User: A lone tyrosine sits among acidic side chains on a largely helical face of my target, an MmcQ-like protein from Vibrionaceae. The binder is a nanobody.

Target sequence, possibly one domain of the protein: MNNLQLAKFLDTFVSAESGYPFGPEALVYKVKGKMFAILAMREGREYVTLKVVPEDGEVLTSQFNDITPGYHTNKRHWITIYYPGDVEDGLIEDLCERSYELVVKKLPKSQQATLGV

Starting nanobody: QVQLQESGGGLVQAGGSLRLSCAASGHISSLKAMGWFRQAPGKEREFVGAIIFRADYTSYADSVKDRFTISRDNAKNTVYLEMNNLKPEDTAVYYCAARRGVGVGLRRPEGYDYWGQGTQVTVSS

This is the structural model for those sequences.
Amino acid sequence: MNNLQLAKFLDTFVSAESGYPFGPEALVYKVKGKMFAILAMREGREYVTLKVVPEDGEVLTSQFNDITPGYHTNKRHWITIYYPGDVEDGLIEDLCERSYELVVKKLPKSQQATLGV
Amino acid sequence: QVQLQESGGGLVQAGGSLRLSCAASGHISSLKAMGWFRQAPGKEREFVGAIIFRADYTSYADSVKDRFTISRDNAKNTVYLEMNNLKPEDTAVYYCAARRGVGVGLRRPEGYDYWGQGTQVTVSS
Repeated sequence: MNNLQLAKFLDTFVSAESGYPFGPEALVYKVKGKMFAILAMREGREYVTLKVVPEDGEVLTSQFNDITPGYHTNKRHWITIYYPGDVEDGLIEDLCERSYELVVKKLPKSQQATLGV
Repeated sequence: QVQLQESGGGLVQAGGSLRLSCAASGHISSLKAMGWFRQAPGKEREFVGAIIFRADYTSYADSVKDRFTISRDNAKNTVYLEMNNLKPEDTAVYYCAARRGVGVGLRRPEGYDYWGQGTQVTVSS
């Protein structure tokens, strides 16, 4: 996995919009104005920061060397995944979908309806 | 109701090629992606690859990466799995699947709403 490949995947998400609200170093994906993924680089390694349920975040950070608590985000509700590393591409894709779903579930019902979910 | 029909399975020698087809019919306008899974005897059903329709994004299992290619024909509502350099370990029943929404992961059987009945692929050594 790399950031270019993951951005192509994230671009497939319904109503997903990307931009650089914090400057050119971090590509931020939003759905209805709410962030669900942040793609960047730290110390020569590419990464994604994703929203999680805190209990899942604790399990993931304990099982994988390349998953840490969220970098520059709330550490209970976000994780950071570095790649290439011990996290398979399929799990990275799954966690992106879970992050998007968590964010969508907290949207007003009228906005959820516009997403067709 | 969506119906999926696989075709193109059969017997092939190691190193050979085969093309599977999956035709979708019924209420297909709600579909967001289609995928291929396989199941060898005594094993769990495993992910092979998928295509997301919005941007023709394809994703593959590591074991088939660079040997298998997924494409689709929108006019025929058909997805193809082109399998090259086949190995005996590719022997399995291949299932086509389709999904309507985002949620459970693209690579997980639980993420798919509709399933075909499967087609046998046998690779002889």

How should I read the comparisons?

Model: Every structure and binding outcome here is computed, not measured. Each design adds mutations to the working design, meaning the best nanobody so far, and is compared with it. Residues are numbered sequentially along each chain, not by an antibody scheme.

User: What does Tyr57Phe/Leu106Ser do?

Model: Tyr57 is in CDR2 and Leu106 in CDR3. Neither has known contacts, because the starting nanobody cannot be placed reliably on the target. This design is expected to be a weaker binder. Its placement is also uncertain, so the cost cannot be traced to either the lost hydroxyl or the smaller, more polar side chain.

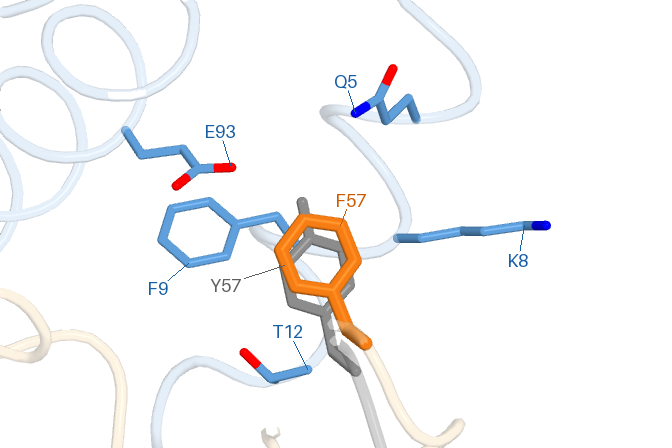
Tyr57Phe near the target's Phe9, Thr12 and Glu93, with the old side chain gray, the new one orange and target residues blue. Each close-up shows one of several predicted models, with close polar atoms joined by dashes; only those that persist from model to model count as bonds in the text.

User: And Arg54Ser/Arg107Tyr?

Model: These remove an arginine from CDR2 and another from CDR3, neither with an established partner. The prediction is a weaker binder, again without a dependable pose. Giving up positive charge may be unhelpful against an acidic surface, but no contacts back that up.

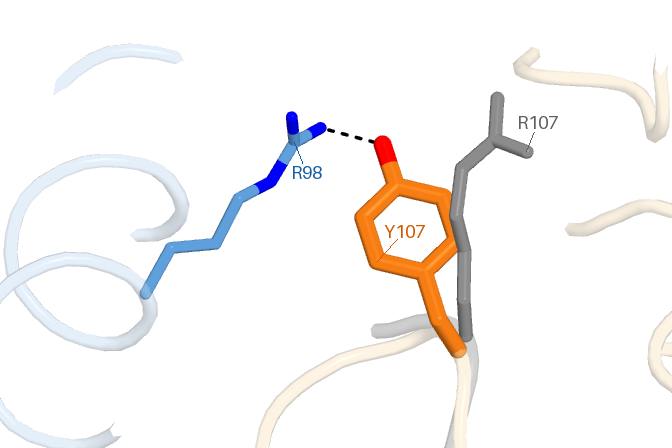
Arg107Tyr near the target's Arg98, with the old binder laid onto the new pose.

User: What about Tyr57Asp alone?

Model: A short acid replaces the CDR2 ring, whose contacts are unknown. The design is expected to bind more weakly. No pose settles, although this time the cost belongs to position 57, and may reflect the lost ring, the added charge or both.

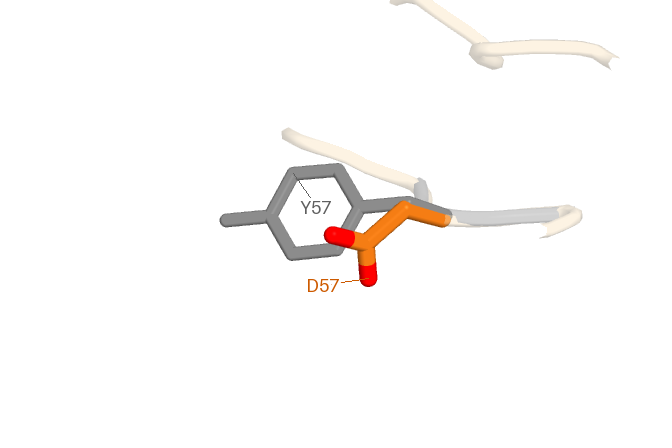
Tyr57Asp, with the old binder laid onto the new pose and no target residue close enough to draw.

User: How does Tyr57Phe/Val102Ser fare?

Model: The tyrosine loses its hydroxyl while CDR3's Val102, likewise without a known partner, turns polar. A weaker binder is expected. The binding position stays unresolved, leaving the reason open.

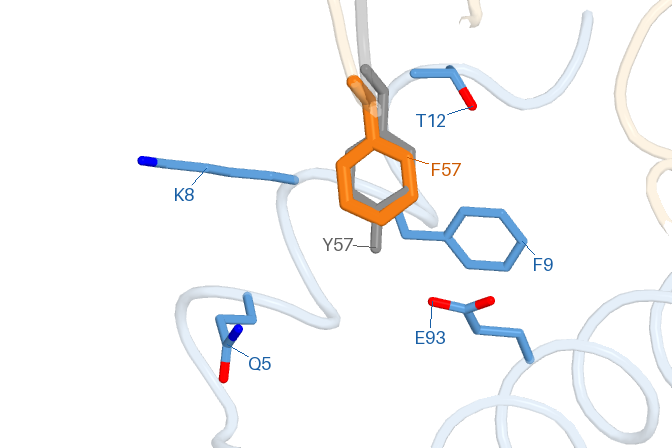
Tyr57Phe near the target's Lys8, Phe9, Thr12 and Glu93.

User: Suppose CDR2 takes Tyr57Arg/Ser59Glu.

Model: That puts opposite charges in place of two neutral residues with no defined contacts. The pair is predicted to weaken binding. There is no trustworthy model of the complex to show which charge, if either, is responsible.

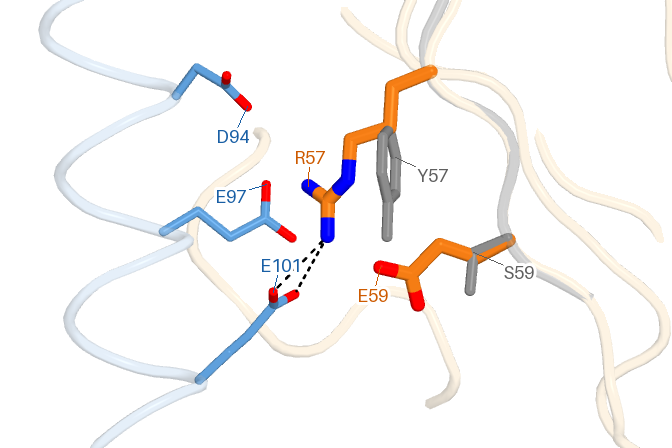
Tyr57Arg/Ser59Glu near the target's Asp94, Glu97 and Glu101, with the old binder laid onto the new pose.

User: What happens with Tyr57Leu/Gly105Leu?

Model: Leucine replaces both the CDR2 tyrosine and a CDR3 glycine, neither yet located on the target. This too is expected to be a weaker binder, and its pose is unreliable. Glycine allows backbone shapes that leucine resists, which could matter, but the two mutations cannot be separated.

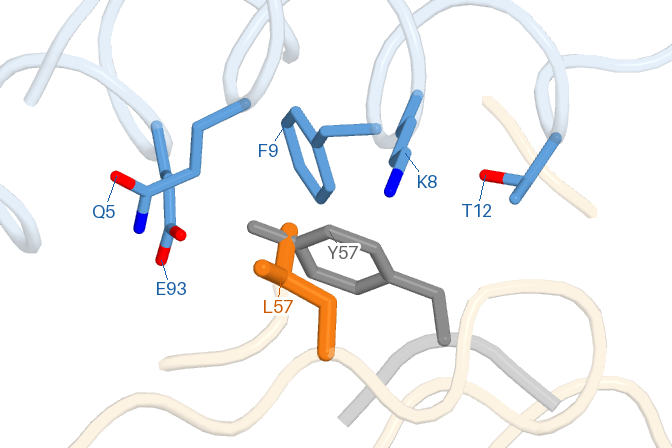
Tyr57Leu near the target's Phe9, Thr12 and Glu93.

User: And Ser59Arg/Leu106Val?

Model: CDR2 gains a long, positive side chain and CDR3 a shorter, branched one, at positions with no assigned contacts. Predicted binding is weaker. The nanobody still finds no clear position, so adding positive charge is apparently not enough here.

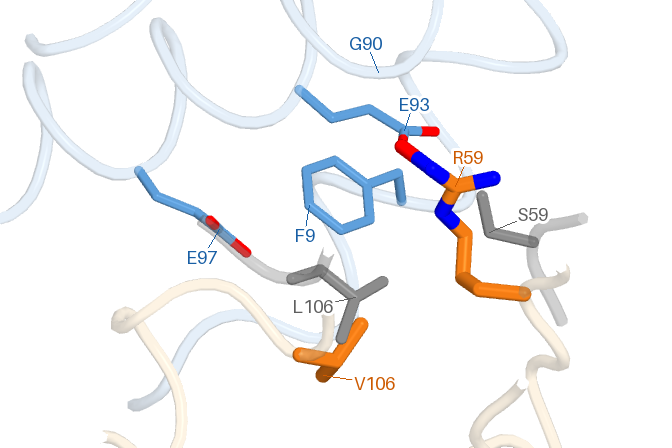
Ser59Arg/Leu106Val near the target's Phe9, Gly90, Glu93 and Glu97.

User: What of Tyr57Val/Arg107Thr?

Model: Two large residues, their partners unknown, give way to small, branched ones. The result is expected to be a weaker binder, with no firm pose to explain it. Every design replacing Tyr57 so far has lost ground, though only the aspartate tests that position alone.

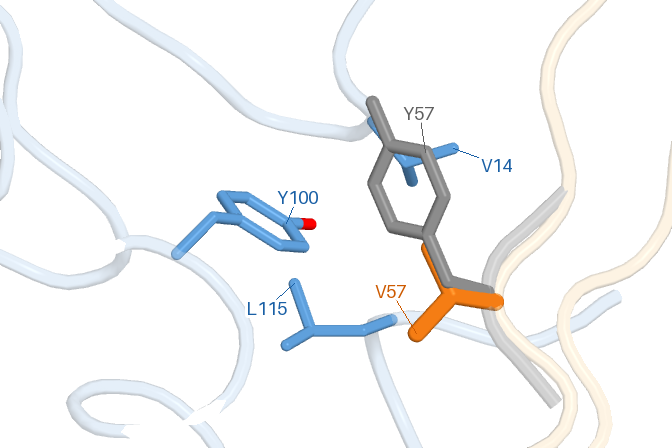
Tyr57Val near the target's Val14, Tyr100 and Leu115, with the old binder laid onto the new pose.

User: How about Arg54Asn by itself?

Model: A neutral amide replaces the CDR2 arginine, which has no established contact. Expected binding is about the same, and the pose remains uncertain. That charge seems to matter little in this background. The starting sequence stays the working design.

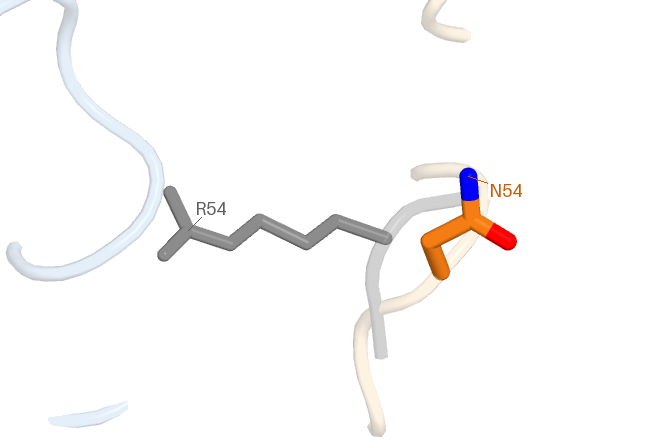
Arg54Asn, with the old binder laid onto the new pose and no target residue close enough to draw.

User: What does Gly101Arg/Arg107His do?

Model: Both are in CDR3, where neither old residue has a known partner. This design is expected to be a much stronger binder, and it becomes the working design.

A credible pose now appears. The binder's His107 rests against the target's Gly90 and Asp94, hydrogen-bonds to Glu93 and makes a backbone hydrogen bond to Asp94. Glycine leaves an opening on a helix surface, which may suit a compact ring that can also reach a neighboring carboxylate. The binder's Arg101 has no consistent contact, but it could influence loop shape, so this design does not show how the credit divides.

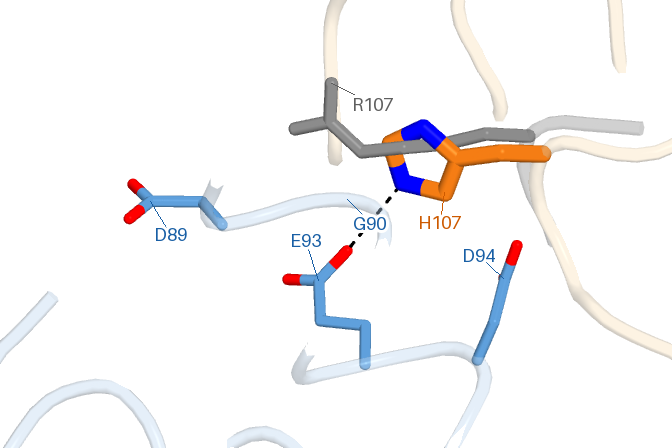
Arg107His near the target's Asp89, Gly90, Glu93 and Asp94.

User: From there, what about Ala33Ser/Val102Ile?

Model: Ala33 in CDR1 makes no lasting contact, while Val102 in CDR3 lies against the target's Phe13, Glu97 and Tyr100. A stronger binder is expected, and both mutations are carried forward.

Ser33 also stays clear of the target, and Ile102 keeps the valine's partners. Elsewhere, the binder's Arg101 now meets the target's Val117, and its Gly103 forms a backbone-to-backbone hydrogen bond with the target's Arg98. The binder's Arg108 also no longer sits close to that like-charged arginine. Isoleucine's extra carbon may fill the aromatic patch better and help seat the loop, though an indirect effect of the serine is possible.

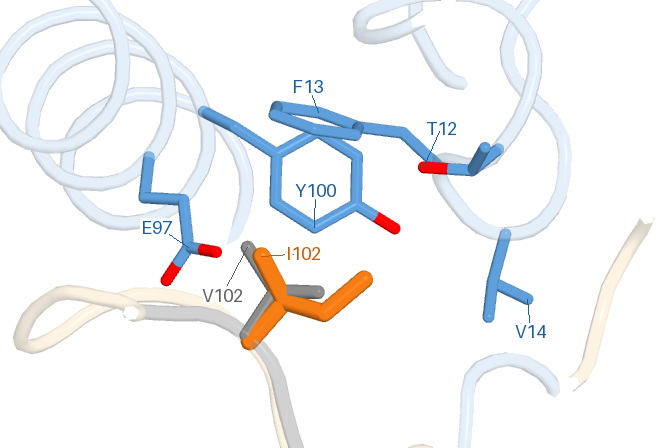
Val102Ile near the target's Phe13, Glu97 and Tyr100.

User: And Ala55Lys?

Model: Ala55 is in CDR2 and has no regular contact with the target. With lysine, the nanobody is expected to be a stronger binder, so this becomes the working design. Lys55 reaches across to lie against the target's Asp11. Its length probably extends the interface, and its charge should suit an acidic neighbor, although no salt bridge is modelled.

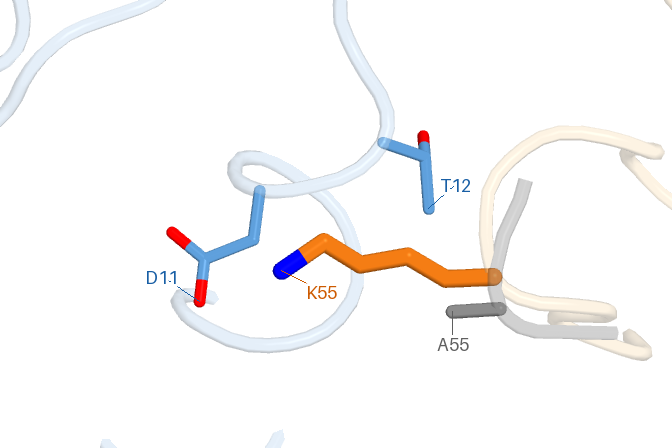
Ala55Lys near the target's Asp11 and Thr12.

User: What follows from Ile52Thr/Ser59Tyr?

Model: In CDR2, Ile52 nestles against the target's Phe9 and Thr12, and Ser59 hydrogen-bonds to its Glu93. The design is expected to be a far weaker binder, and it no longer has a reliable pose. Threonine offers less nonpolar surface, while tyrosine may be too bulky for the serine's place. Either could unsettle the loop.

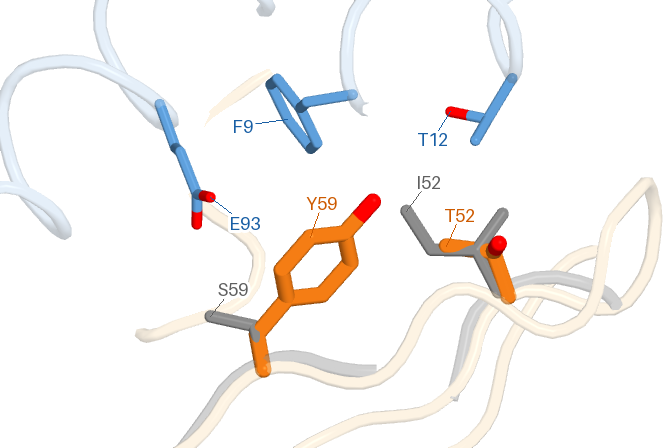
Ile52Thr/Ser59Tyr near the target's Phe9, Thr12 and Glu93, with the variant laid onto the earlier design's pose.

User: How does Arg101Asn/Arg108Gly compare?

Model: In the working design, CDR3's Arg101 leans on the target's Val117, and its Arg108 is once more close to the target's Arg98, a like charge. Much weaker binding is predicted.

Asn101 only grazes the target's Gly116 and Val117, and Gly108 just brushes its Asp94. The backbone bond between the binder's Gly103 and the target's Arg98 disappears. Any relief from repulsion seems outweighed, perhaps by lost packing, a looser loop or less positive charge facing an acidic site.

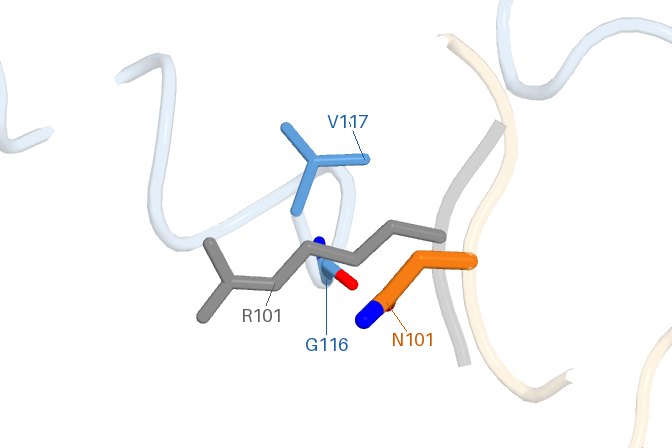
Arg101Asn near the target's Gly116 and Val117.

User: What about Arg99Ala?

Model: Arg99 in CDR3 forms a salt bridge with the target's Glu97. The alanine version is expected to be a much weaker binder. Ala99 holds no contact, and the nanobody adopts a different pose. As this is the only mutation, it suggests that the salt bridge helps fix the nanobody's orientation.

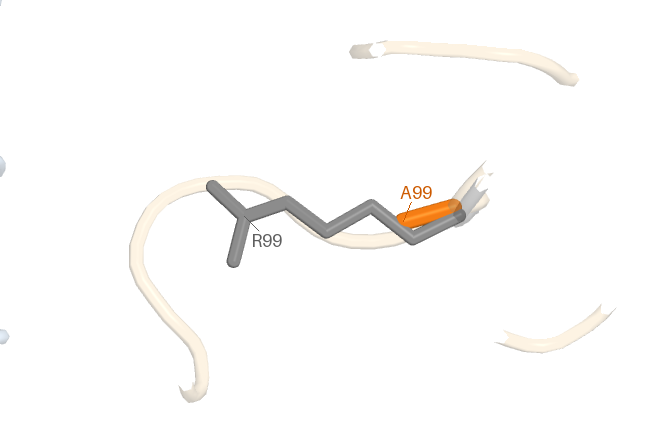
Arg99Ala, with the old binder laid onto the new pose and no target residue close enough to draw.

User: And Ile52Tyr/His107Asn?

Model: CDR2's Ile52 touches the target's Phe9 and Thr12. CDR3's His107 sits against its Gly90, Glu93 and Asp94, with hydrogen bonds to the two acids. A weaker binder is expected.

The pose changes, putting Tyr52 against the target's Val59 and Gln63 and leaving Asn107 without a stable partner. Tyrosine may be too large for the original spot, or asparagine may fail to replace the ring's packing. The pair does not tell us which.

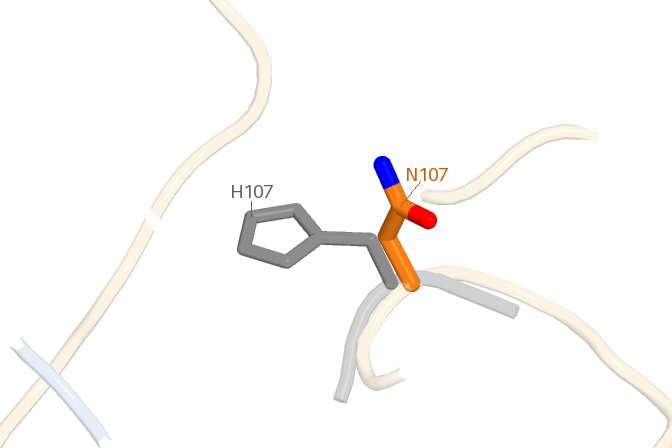
His107Asn, with the old binder laid onto the new pose and no target residue close enough to draw.

User: What does His107Arg do alone?

Model: It restores the original CDR3 residue in place of the histidine that engages the target's Gly90, Glu93 and Asp94. The nanobody is expected to be a far weaker binder.

Arg107 still touches Gly90 and even forms a salt bridge with Glu93, but it loses Asp94. Backbone hydrogen bonds from the binder's Gly103 to the target's Arg98, and from its Leu106 to Asp94, also vanish. The binder's framework Asp62 is no longer near the target's like-charged Glu88, but that does not compensate. This isolates the value of histidine, whose compact shape probably lets the loop lie snugly along the helix.

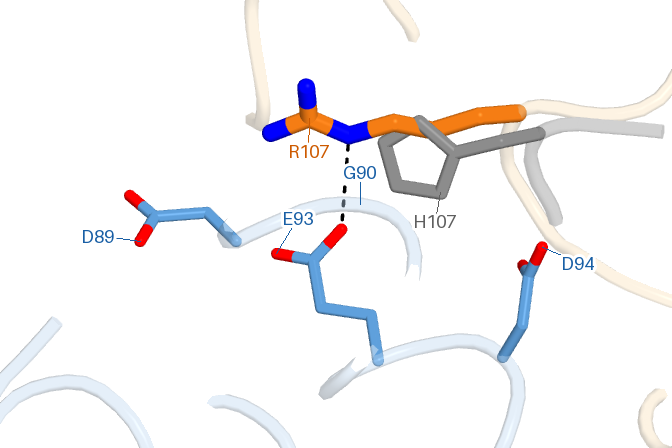
His107Arg near the target's Asp89, Gly90, Glu93 and Asp94.

User: Which design is best overall?

Model: The one carrying Ala33Ser/Ala55Lys/Gly101Arg/Val102Ile/Arg107His. It is expected to be a much stronger binder than the start, and its interface is modelled with confidence.

Final sequence: QVQLQESGGGLVQAGGSLRLSCAASGHISSLKSMGWFRQAPGKEREFVGAIIFRKDYTSYADSVKDRFTISRDNAKNTVYLEMNNLKPEDTAVYYCAARRRIGVGLHRPEGYDYWGQGTQVTVSS

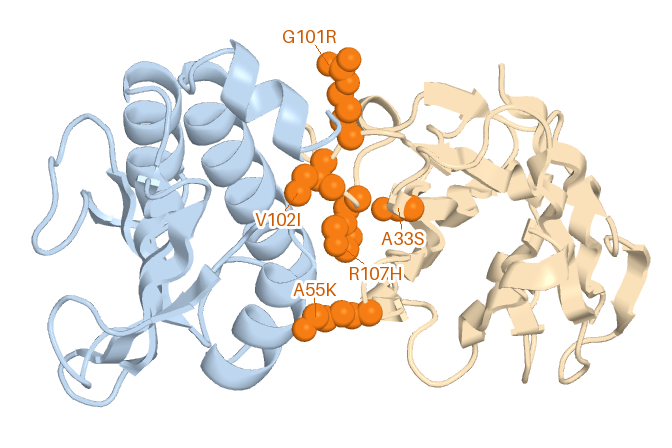
The whole final complex, with the target pale blue, the binder pale orange and side chains that differ from the start as orange spheres.

User: So what does this target want from a binder?

Model: The predictions favor a CDR3 fitted closely to the acidic helix bearing the target's Glu93, Asp94 and Glu97. The clearest preferences are the binder's His107 beside the target's Gly90 and its Arg99 paired with Glu97. The binder's Gly103, Gly105 and Leu106 add backbone hydrogen bonds along that helix. With support only from paired mutations, a branched hydrophobic residue at binder position 102 suits the target's Phe13 and Tyr100, and a long arginine at 101 reaches its Val117.

In CDR2, the predictions favor Ile52 against the target's Phe9 and Thr12, and Lys55 beside its Asp11. The binder's Tyr57 covers the target's Lys8, Phe9 and Thr12 and, like the small Ser59, hydrogen-bonds to Glu93, which may explain why designs replacing these two fare poorly.

They argue against stripping CDR3 of its arginines, putting an acid at 57, or resizing the residues at 52 and 59. They also caution against judging by charge alone: a new salt bridge, or one less repulsion, can accompany much weaker predicted binding when the loop loses its fit.